A tyrosine stood out at this site as its only aromatic residue, set on a helix between a greasy loop and a charged C-terminal stretch. It belonged to an HTH merR-type domain-containing protein from an Omnitrophica bacterium, and the binder was an antibody Fv. All structures and outcomes here came from computational prediction rather than measurement, so real binding may differ.

Target sequence, possibly one domain of the protein: MNSKEEKIYKIKDIAQELGVSIQTVKNYENLGILPKAKRDEKGWRYYTQEDLIKIKALYKEEIKRI

Starting Fv: VH: QVQLVQSGAEVKKPGSSVKVSCKASGGSVNLPAPSWVRQAPGQGLEWMGWIISILGRANYAQKFQGRVIITADESSNTAYMELNSLKSEDTAVYYCAKIYFYTDVDIPSLVTLVFDIWGQGTMVTVSS VL: DIVLTQTPLSLPVSLGDQASISCRSSQSSLGSGLLDNLHWYLQKPGQSPKLLIYKVSSRASGVPDRFSGSGSGTDFTLKISRVEAEDLGVYFCSQVGQGLLVTFGAGTKLELK

Folding the sequences together gives this model.
């Protein structure tokens, strides 16, 4: 069993990557234009590397910032 | 250029269902944000719903909630709209369209959308 | 839900005329999480709709500068400075409400006298 801990990200990391506030990331999720965050046992948002790649692709390709 | 090609016209009886397809071709091979809009004969445009394909989360107009299912198949680059429990007032041309979302550069929490590329339309006639 | 009221519903013109089409919203477009969200589409006879103006006043790619959009709050206007035959068809305004839910106006038919 190859055990290499997958890197996890928090909503702050997503907000920094997109150059927006944490509340804006939550707003995009609520609007359905970003994926629903995964929740840990305490209910905190977290994201995988795959989630981050998907979010960056959506923000680059489908969401035009004008 | 991206083109949206829809399935052919259908004639249906009241109480049945219809499933219309919309395939994207040209440019980008994905149809990541399909939307469906219909137009009854001699009438205006009526929005039905949209989906972001890789998120799988559809958003429907309240009028169609419970009757419409919008899906997307990324492997075939095709979106689908299924309308159940058909009535004669569902007779219309059904359009698929590709959405783009816009956010403001200074206030990125401000979001809107437009229908950029439209399919040719699919006539669905519901009659006994 | 938003209601968009277009006037007039039919606009007879001669080629070369100036034309003006109004769209009034039942509520302001500047709600939480919304951008200037009033858009215009043209459906030429026998064709699918096409985007004409987005975000009140921005022309879509390939749209001639004789088309202009303006307005704010609840009142919006599309103007054509000199109508050409290719401009004939039905014009729809559209607005995006809370939750990114979409509404269309009933349309204005631009037709020859």

Binder residues are marked HC (heavy chain) or LC (light chain), and unmarked residues are the target's. Numbering is sequential along each chain and follows no antibody scheme.

In the starting model, CDR-H3 paired backbone to backbone with the target from Glu62 to Ile66 and reached across to that tyrosine, Tyr28. CDR-H2 lay against the Ile33 to Pro35 loop and the helix bearing Leu58. Each mutant was compared with the reference, meaning the best design so far, initially the starting Fv.

Against the target, tyrosine in place of HC Lys98 with asparagine in place of HC Pro108 made for a much worse predicted binder. In CDR-H3, the lysine had grazed Glu62, while the proline had rested on Val20 and Arg65 and hydrogen-bonded to Tyr28 through its backbone. The mutant could not be placed reliably, so neither the lost charge nor the lost ring could be singled out.

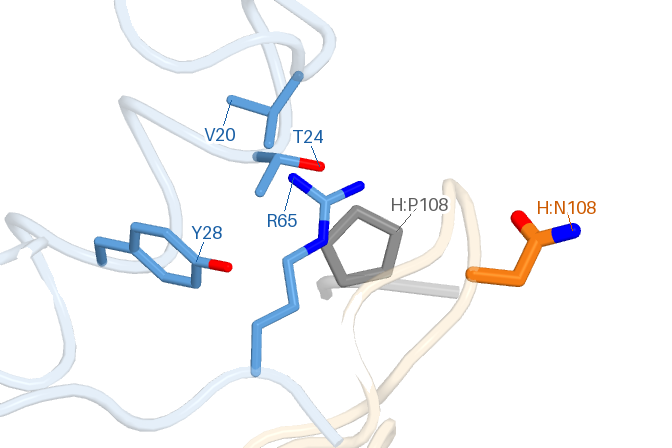
Asparagine in place of HC Pro108, laid onto the reference pose near Val20, Thr24, Tyr28 and Arg65, with the old side chain gray, the new one orange and the target's residues blue. Dashes in these pictures mark polar contacts in a single prediction; some don't hold up in repeat predictions, and the text doesn't count them.

Should the binder carry aspartate in place of HC Phe101, leucine in place of HC Ser109 and asparagine in place of HC Val111, the prediction went, its affinity would fall sharply. HC Phe101 had covered Ile33 and Ile63, HC Val111 had nestled among Tyr28, Leu31 and Ile33, and HC Ser109 had sat against Thr24. No dependable pose emerged, plausibly because polar groups now faced a hydrophobic surface.

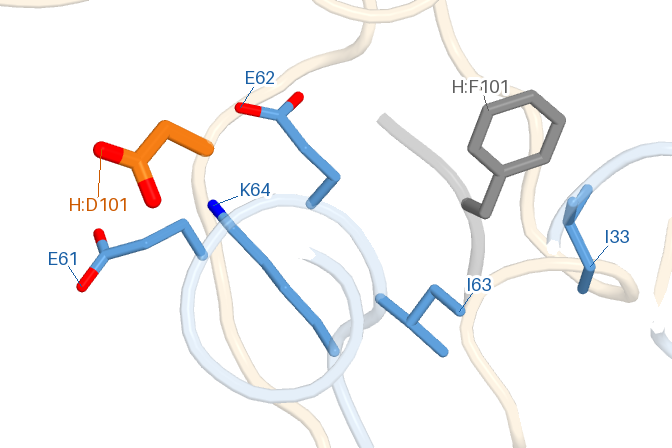
Aspartate in place of HC Phe101, laid onto the reference pose near Ile33 and Glu61 to Lys64.

With serine in place of LC Gln98, predicted binding probably persisted about unchanged. This CDR-L3 position made no lasting contact with the target as either residue, and the starting Fv remained the reference.

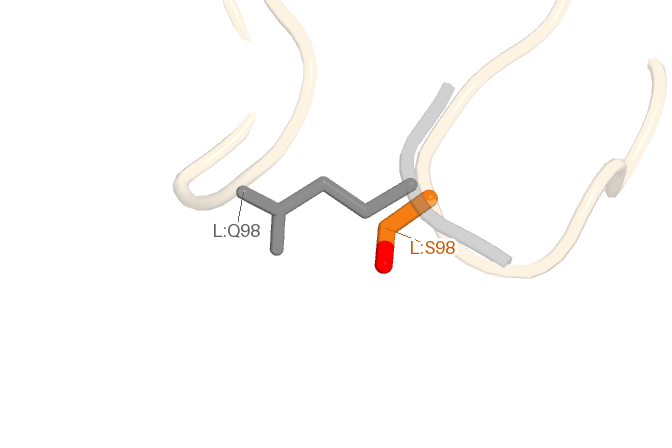
Serine in place of LC Gln98, with no target residue near enough to draw.

The predicted verdict on threonine in place of HC Ile52 with histidine in place of HC Phe101 was unfavorable. Both original side chains had leaned on Ile33, one from CDR-H2 and one from CDR-H3. The mutant's placement was uncertain, but more polar replacements would be expected to cover an isoleucine less well.

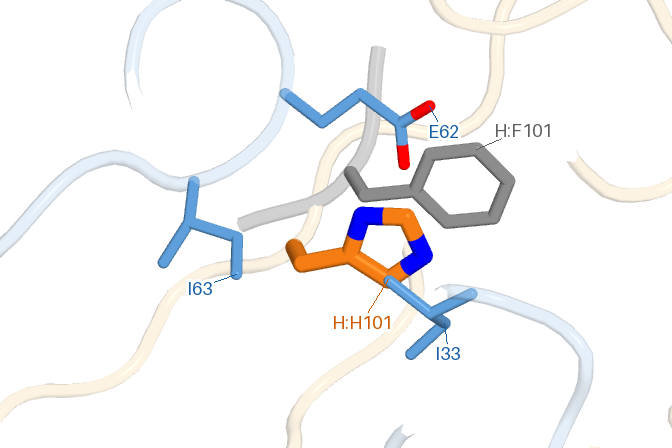
Histidine in place of HC Phe101, with Ile33, Glu62 and Ile63.

The mutant with leucine in place of HC Trp50 and valine in place of LC Leu100 showed poorer predicted binding. The CDR-H2 tryptophan had skimmed Leu31 and Gly32, and the CDR-L3 leucine had pressed on Leu31. Smaller side chains may have left that patch underfilled, though there was no trustworthy pose to check.

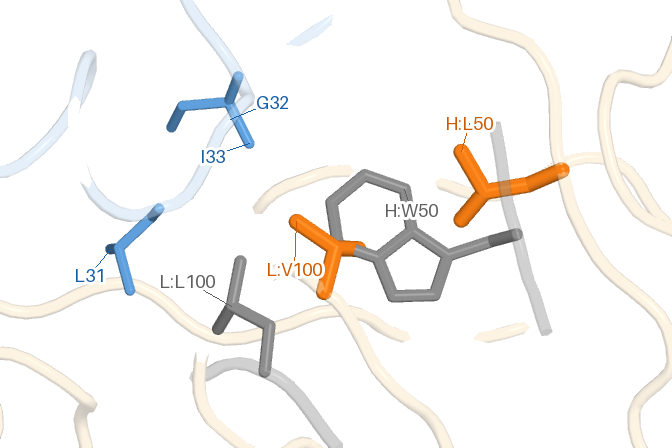
Leucine in place of HC Trp50 and valine in place of LC Leu100, with Leu31, Gly32 and Ile33.

What tyrosine in place of HC Pro32, histidine in place of HC Phe101 and alanine in place of LC Gly33 produced was far weaker predicted binding. The CDR-H1 proline had rested on Glu62, and the CDR-L1 glycine had brushed Asn27. The binding mode was unresolved. Losing HC Phe101 was again a suspect, but it never changed alone.

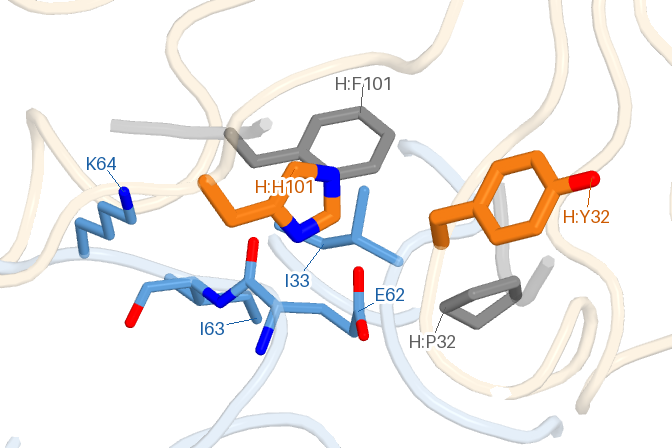
Histidine in place of HC Phe101 and tyrosine in place of HC Pro32, laid onto the reference pose near Ile33 and Glu62 to Lys64.

Alanine in place of HC Pro32, glutamate in place of HC Tyr100 and alanine in place of LC Gly33 made for a much worse binder in the model. The CDR-H3 tyrosine had lain along Lys64. Glutamate might have paired with that lysine, but it also removed a ring and brought negative charge near Glu62. Without a settled pose, that explanation stayed tentative.

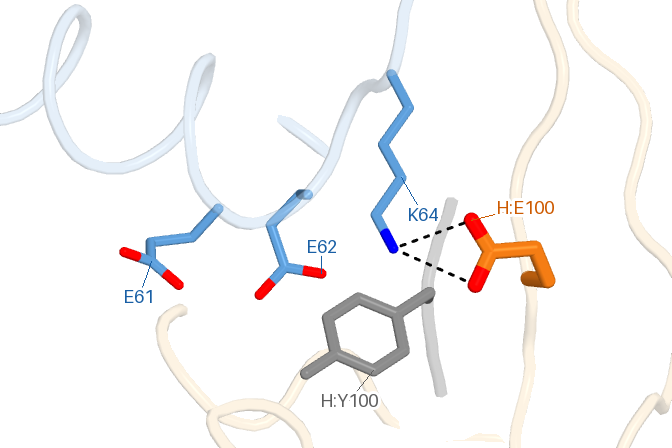
Glutamate in place of HC Tyr100, with Glu61, Glu62 and Lys64.

With glutamate in place of HC Pro32, glutamate in place of HC Asp104 and arginine in place of LC Leu100, affinity was expected to fall steeply. The CDR-H3 aspartate had only grazed Ile66. The other mutations put an acid where proline had met Glu62 and a charge where leucine had met Leu31. Either mismatch could have contributed, and no reliable complex was found.

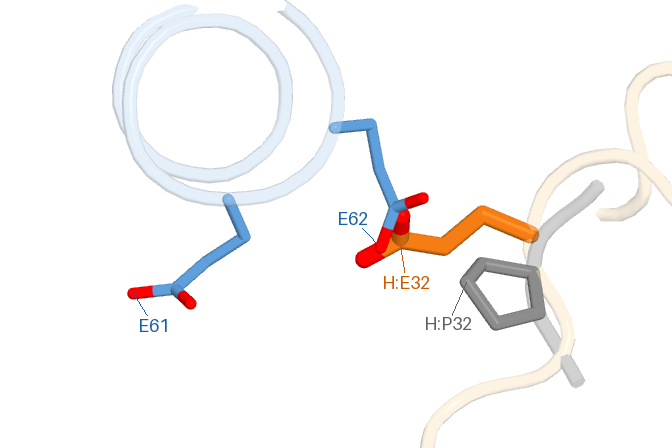
Glutamate in place of HC Pro32, laid onto the reference pose near Glu61 and Glu62.

For the mutant with threonine in place of HC Arg57 and leucine in place of HC Phe115, predicted binding probably improved. The CDR-H2 arginine had hydrogen-bonded to the Glu29 backbone but sat close to the like-charged Lys36. Threonine made no stable contact in this model, nor did either residue at HC 115 in CDR-H3. Relief of repulsion was a plausible but unisolated cause. This mutant became the reference.

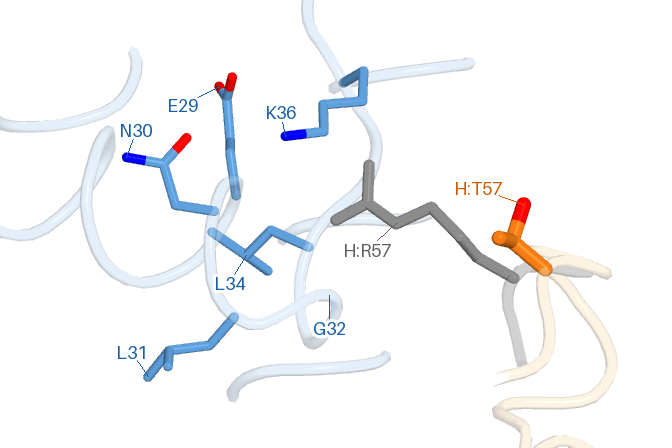
Threonine in place of HC Arg57, with Glu29 to Gly32, Leu34 and Lys36.

Lysine in place of HC Pro32 was computed to be favorable. Where proline by now only brushed Glu62, lysine formed a salt bridge with Glu61. HC Lys98 also gained a salt bridge with Glu62, HC Leu55 reached Ile33, and the HC Val105 backbone hydrogen-bonded to Arg65. The gain belonged to this lone mutation, perhaps through both charge pairing and a better seating of the nearby loops, and it was carried forward.

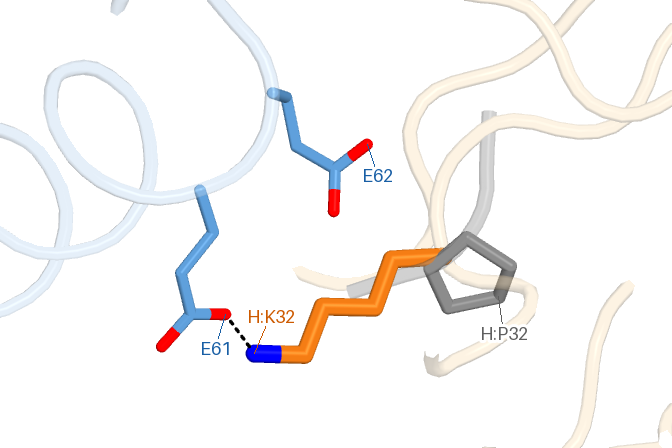
Lysine in place of HC Pro32, with Glu61 and Glu62.

The mutant with valine in place of HC Thr103, aspartate in place of HC Pro108 and isoleucine in place of HC Val111 showed far poorer predicted binding. Valine kept the threonine's backbone pairing with Lys64 and Ile66. Aspartate traded the proline's contacts for hydrogen bonds to Ser21 and Thr24, and isoleucine missed Leu31. HC Ser109 also let go of Thr24 and Asn27, suggesting that the tip of CDR-H3 had shifted.

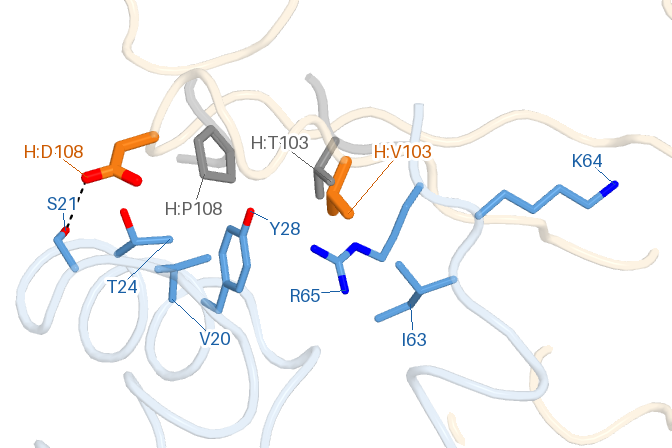
Valine in place of HC Thr103 and aspartate in place of HC Pro108, with Val20, Ser21, Thr24, Tyr28 and Ile63 to Arg65.

What phenylalanine in place of HC Leu55 and leucine in place of HC Val111 produced was weaker modelled binding. The phenylalanine kept Leu34 and Pro35 but exchanged Ile33 and Leu58 for Lys54 and Ile55. The new leucine touched Ile63 instead of Leu31, and HC Thr103 came off Tyr28. Extra bulk seemed to displace packing that already fitted.

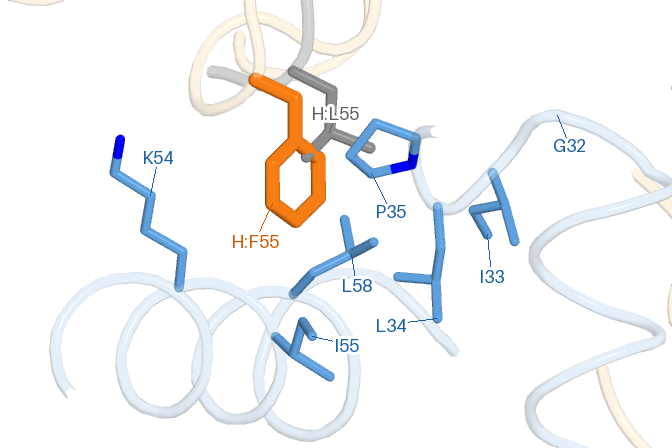
Phenylalanine in place of HC Leu55, with Gly32 to Pro35, Lys54, Ile55 and Leu58.

Against the target, threonine in place of HC Ser28, glutamate in place of HC Asp116 and serine in place of LC Gln98 made for a better predicted binder. In CDR-H3, glutamate formed a salt bridge with Lys64 that the shorter aspartate had not. It was the likeliest contributor, since the other positions stayed clear of the target and the LC mutation had earlier been neutral alone. All three entered the reference.

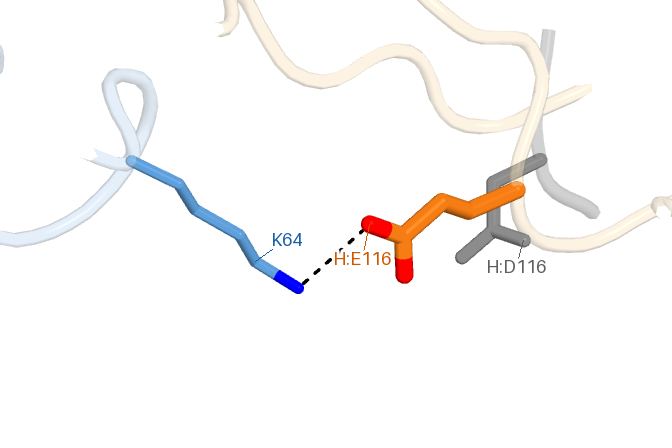
Glutamate in place of HC Asp116, with Lys64.

Should the binder carry asparagine in place of HC Lys32 and alanine in place of HC Leu115, the model said, its affinity would rise. Asparagine gave up the Glu61 salt bridge and only skimmed Glu61 and Glu62, while HC 115 still made no steady contact. LC Lys55 gained a hydrogen bond to the Ile66 backbone. The contacts did not really explain the gain, but the lysine's salt bridge was evidently dispensable here. This became the reference.

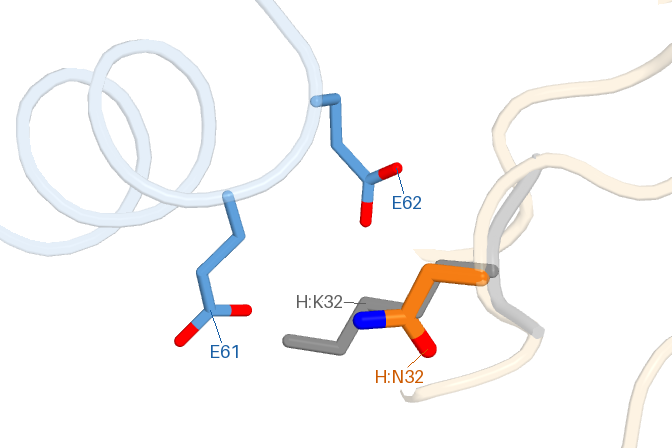
Asparagine in place of HC Lys32, with Glu61 and Glu62.

With leucine in place of HC Ile54 and alanine in place of HC Tyr100, predicted binding probably deteriorated a great deal. The CDR-H2 leucine kept Leu58 and added Ala57, but alanine scarcely reached Lys64, where tyrosine had covered both it and Glu62. HC Phe101 lost its backbone bond to Glu62, and HC Thr57 lost a hold it had by then gained on Gly32. The missing ring looked the likelier cause.

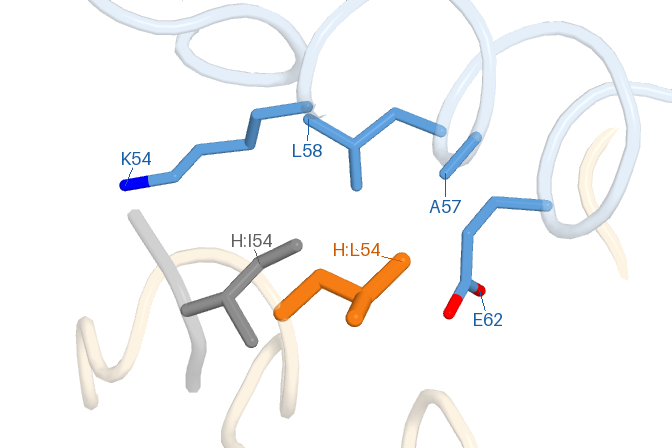
Leucine in place of HC Ile54, with Lys54, Ala57, Leu58 and Glu62.

Arginine in place of HC Thr57, glycine in place of HC Ser109 and isoleucine in place of HC Val111 came out strongly unfavorable in the prediction. Arginine touched Gly32 without the threonine's hydrogen bond to its backbone. Glycine kept the backbone bond to Asn27 but lost Thr24, and isoleucine gave up Leu31 and Ile33 for Ile63. As with every enlargement of HC Val111, the Leu31 contact vanished, hinting at a valine-sized space.

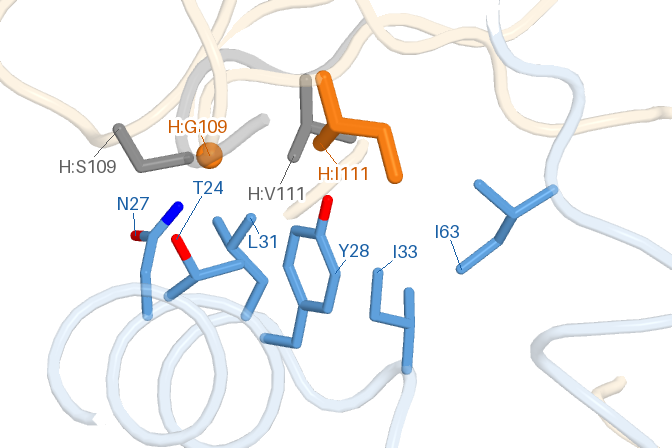
Isoleucine in place of HC Val111 and glycine in place of HC Ser109, with Thr24, Asn27, Tyr28, Leu31, Ile33 and Ile63.

The mutant with glycine in place of HC Pro108 showed poorer computed binding. The backbone bond to Tyr28 survived, but the packing against Val20 and Arg65 went, as did the hydrogen bonds from HC Val105 to Arg65 and from LC Lys55 to Ile66. Proline probably supplied both nonpolar surface and loop rigidity, which would also fit the results with asparagine and aspartate there.

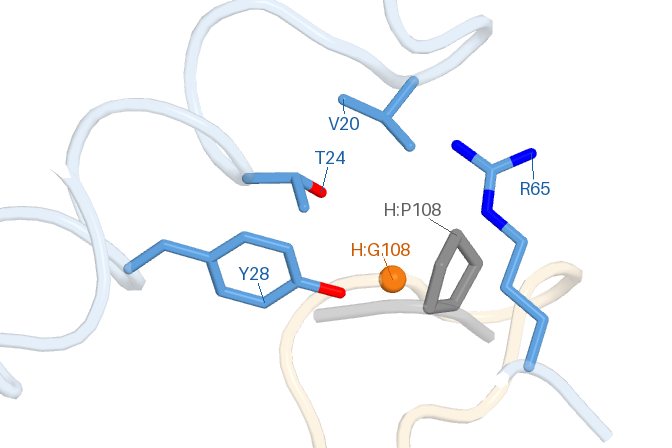
Glycine in place of HC Pro108, with Val20, Thr24, Tyr28 and Arg65.

What leucine in place of HC Ile99 and aspartate in place of LC Gly33 produced was far weaker predicted binding. The CDR-H3 leucine grazed Glu62 just as isoleucine had, and aspartate lost only the glycine's faint touch on Asn27. Such small contact changes did not account for the drop, though altered loop shape might have.

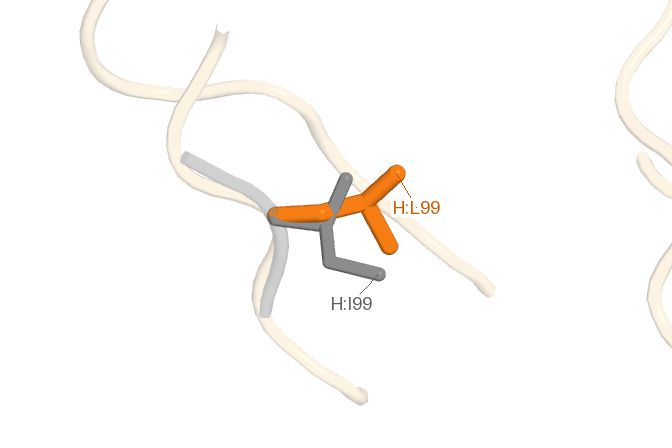
Leucine in place of HC Ile99, with no target residue near enough to draw.

The best design overall was the reference that acquired HC Asn32 and HC Ala115. It also carried HC Thr28, HC Thr57, HC Glu116 and LC Ser98, had a confidently modelled interface, and was predicted to bind far better than the start.

Final Fv: VH: QVQLVQSGAEVKKPGSSVKVSCKASGGTVNLNAPSWVRQAPGQGLEWMGWIISILGTANYAQKFQGRVIITADESSNTAYMELNSLKSEDTAVYYCAKIYFYTDVDIPSLVTLVAEIWGQGTMVTVSS VL: DIVLTQTPLSLPVSLGDQASISCRSSQSSLGSGLLDNLHWYLQKPGQSPKLLIYKVSSRASGVPDRFSGSGSGTDFTLKISRVEAEDLGVYFCSQVGSGLLVTFGAGTKLELK

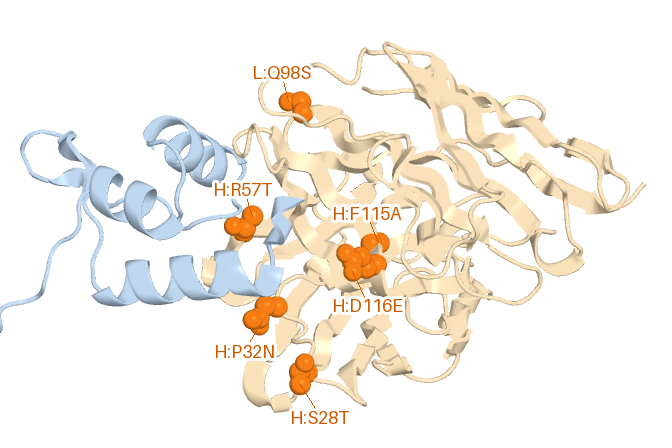
The whole final complex, with the target pale blue, the binder pale orange and the side chains that differ from the start as orange spheres.

The predictions favored a binder that paired its backbone with Glu62, Lys64 and Ile66 through HC Phe101, HC Thr103 and HC Val105, with the rings of HC Tyr100 and HC Tyr102 lying along Lys64. The hydrophobic patch around Tyr28, Leu31 and Ile33 suited closely fitted nonpolar side chains: HC Phe101, HC Ile52, HC Val111 and LC Leu100, with HC Leu55 extending the cover to Pro35 and Leu58. The tip of CDR-H3 did best with proline at HC 108 against Val20 and Arg65, followed by serine against Thr24.

At the rim, the models favored a lysine at HC 98 for Glu62, a glutamate at HC 116 for Lys64, a polar partner such as HC Asn30 for Glu61, and a small neutral residue at HC 57 beside Gly32. They argued against losing HC Pro108 and, less firmly because those mutations came in groups, against polar groups on the hydrophobic patch, extra bulk at HC 55 or HC 111, removal of the rings at HC 100 and HC 101, and like charges facing Lys36 or Glu62.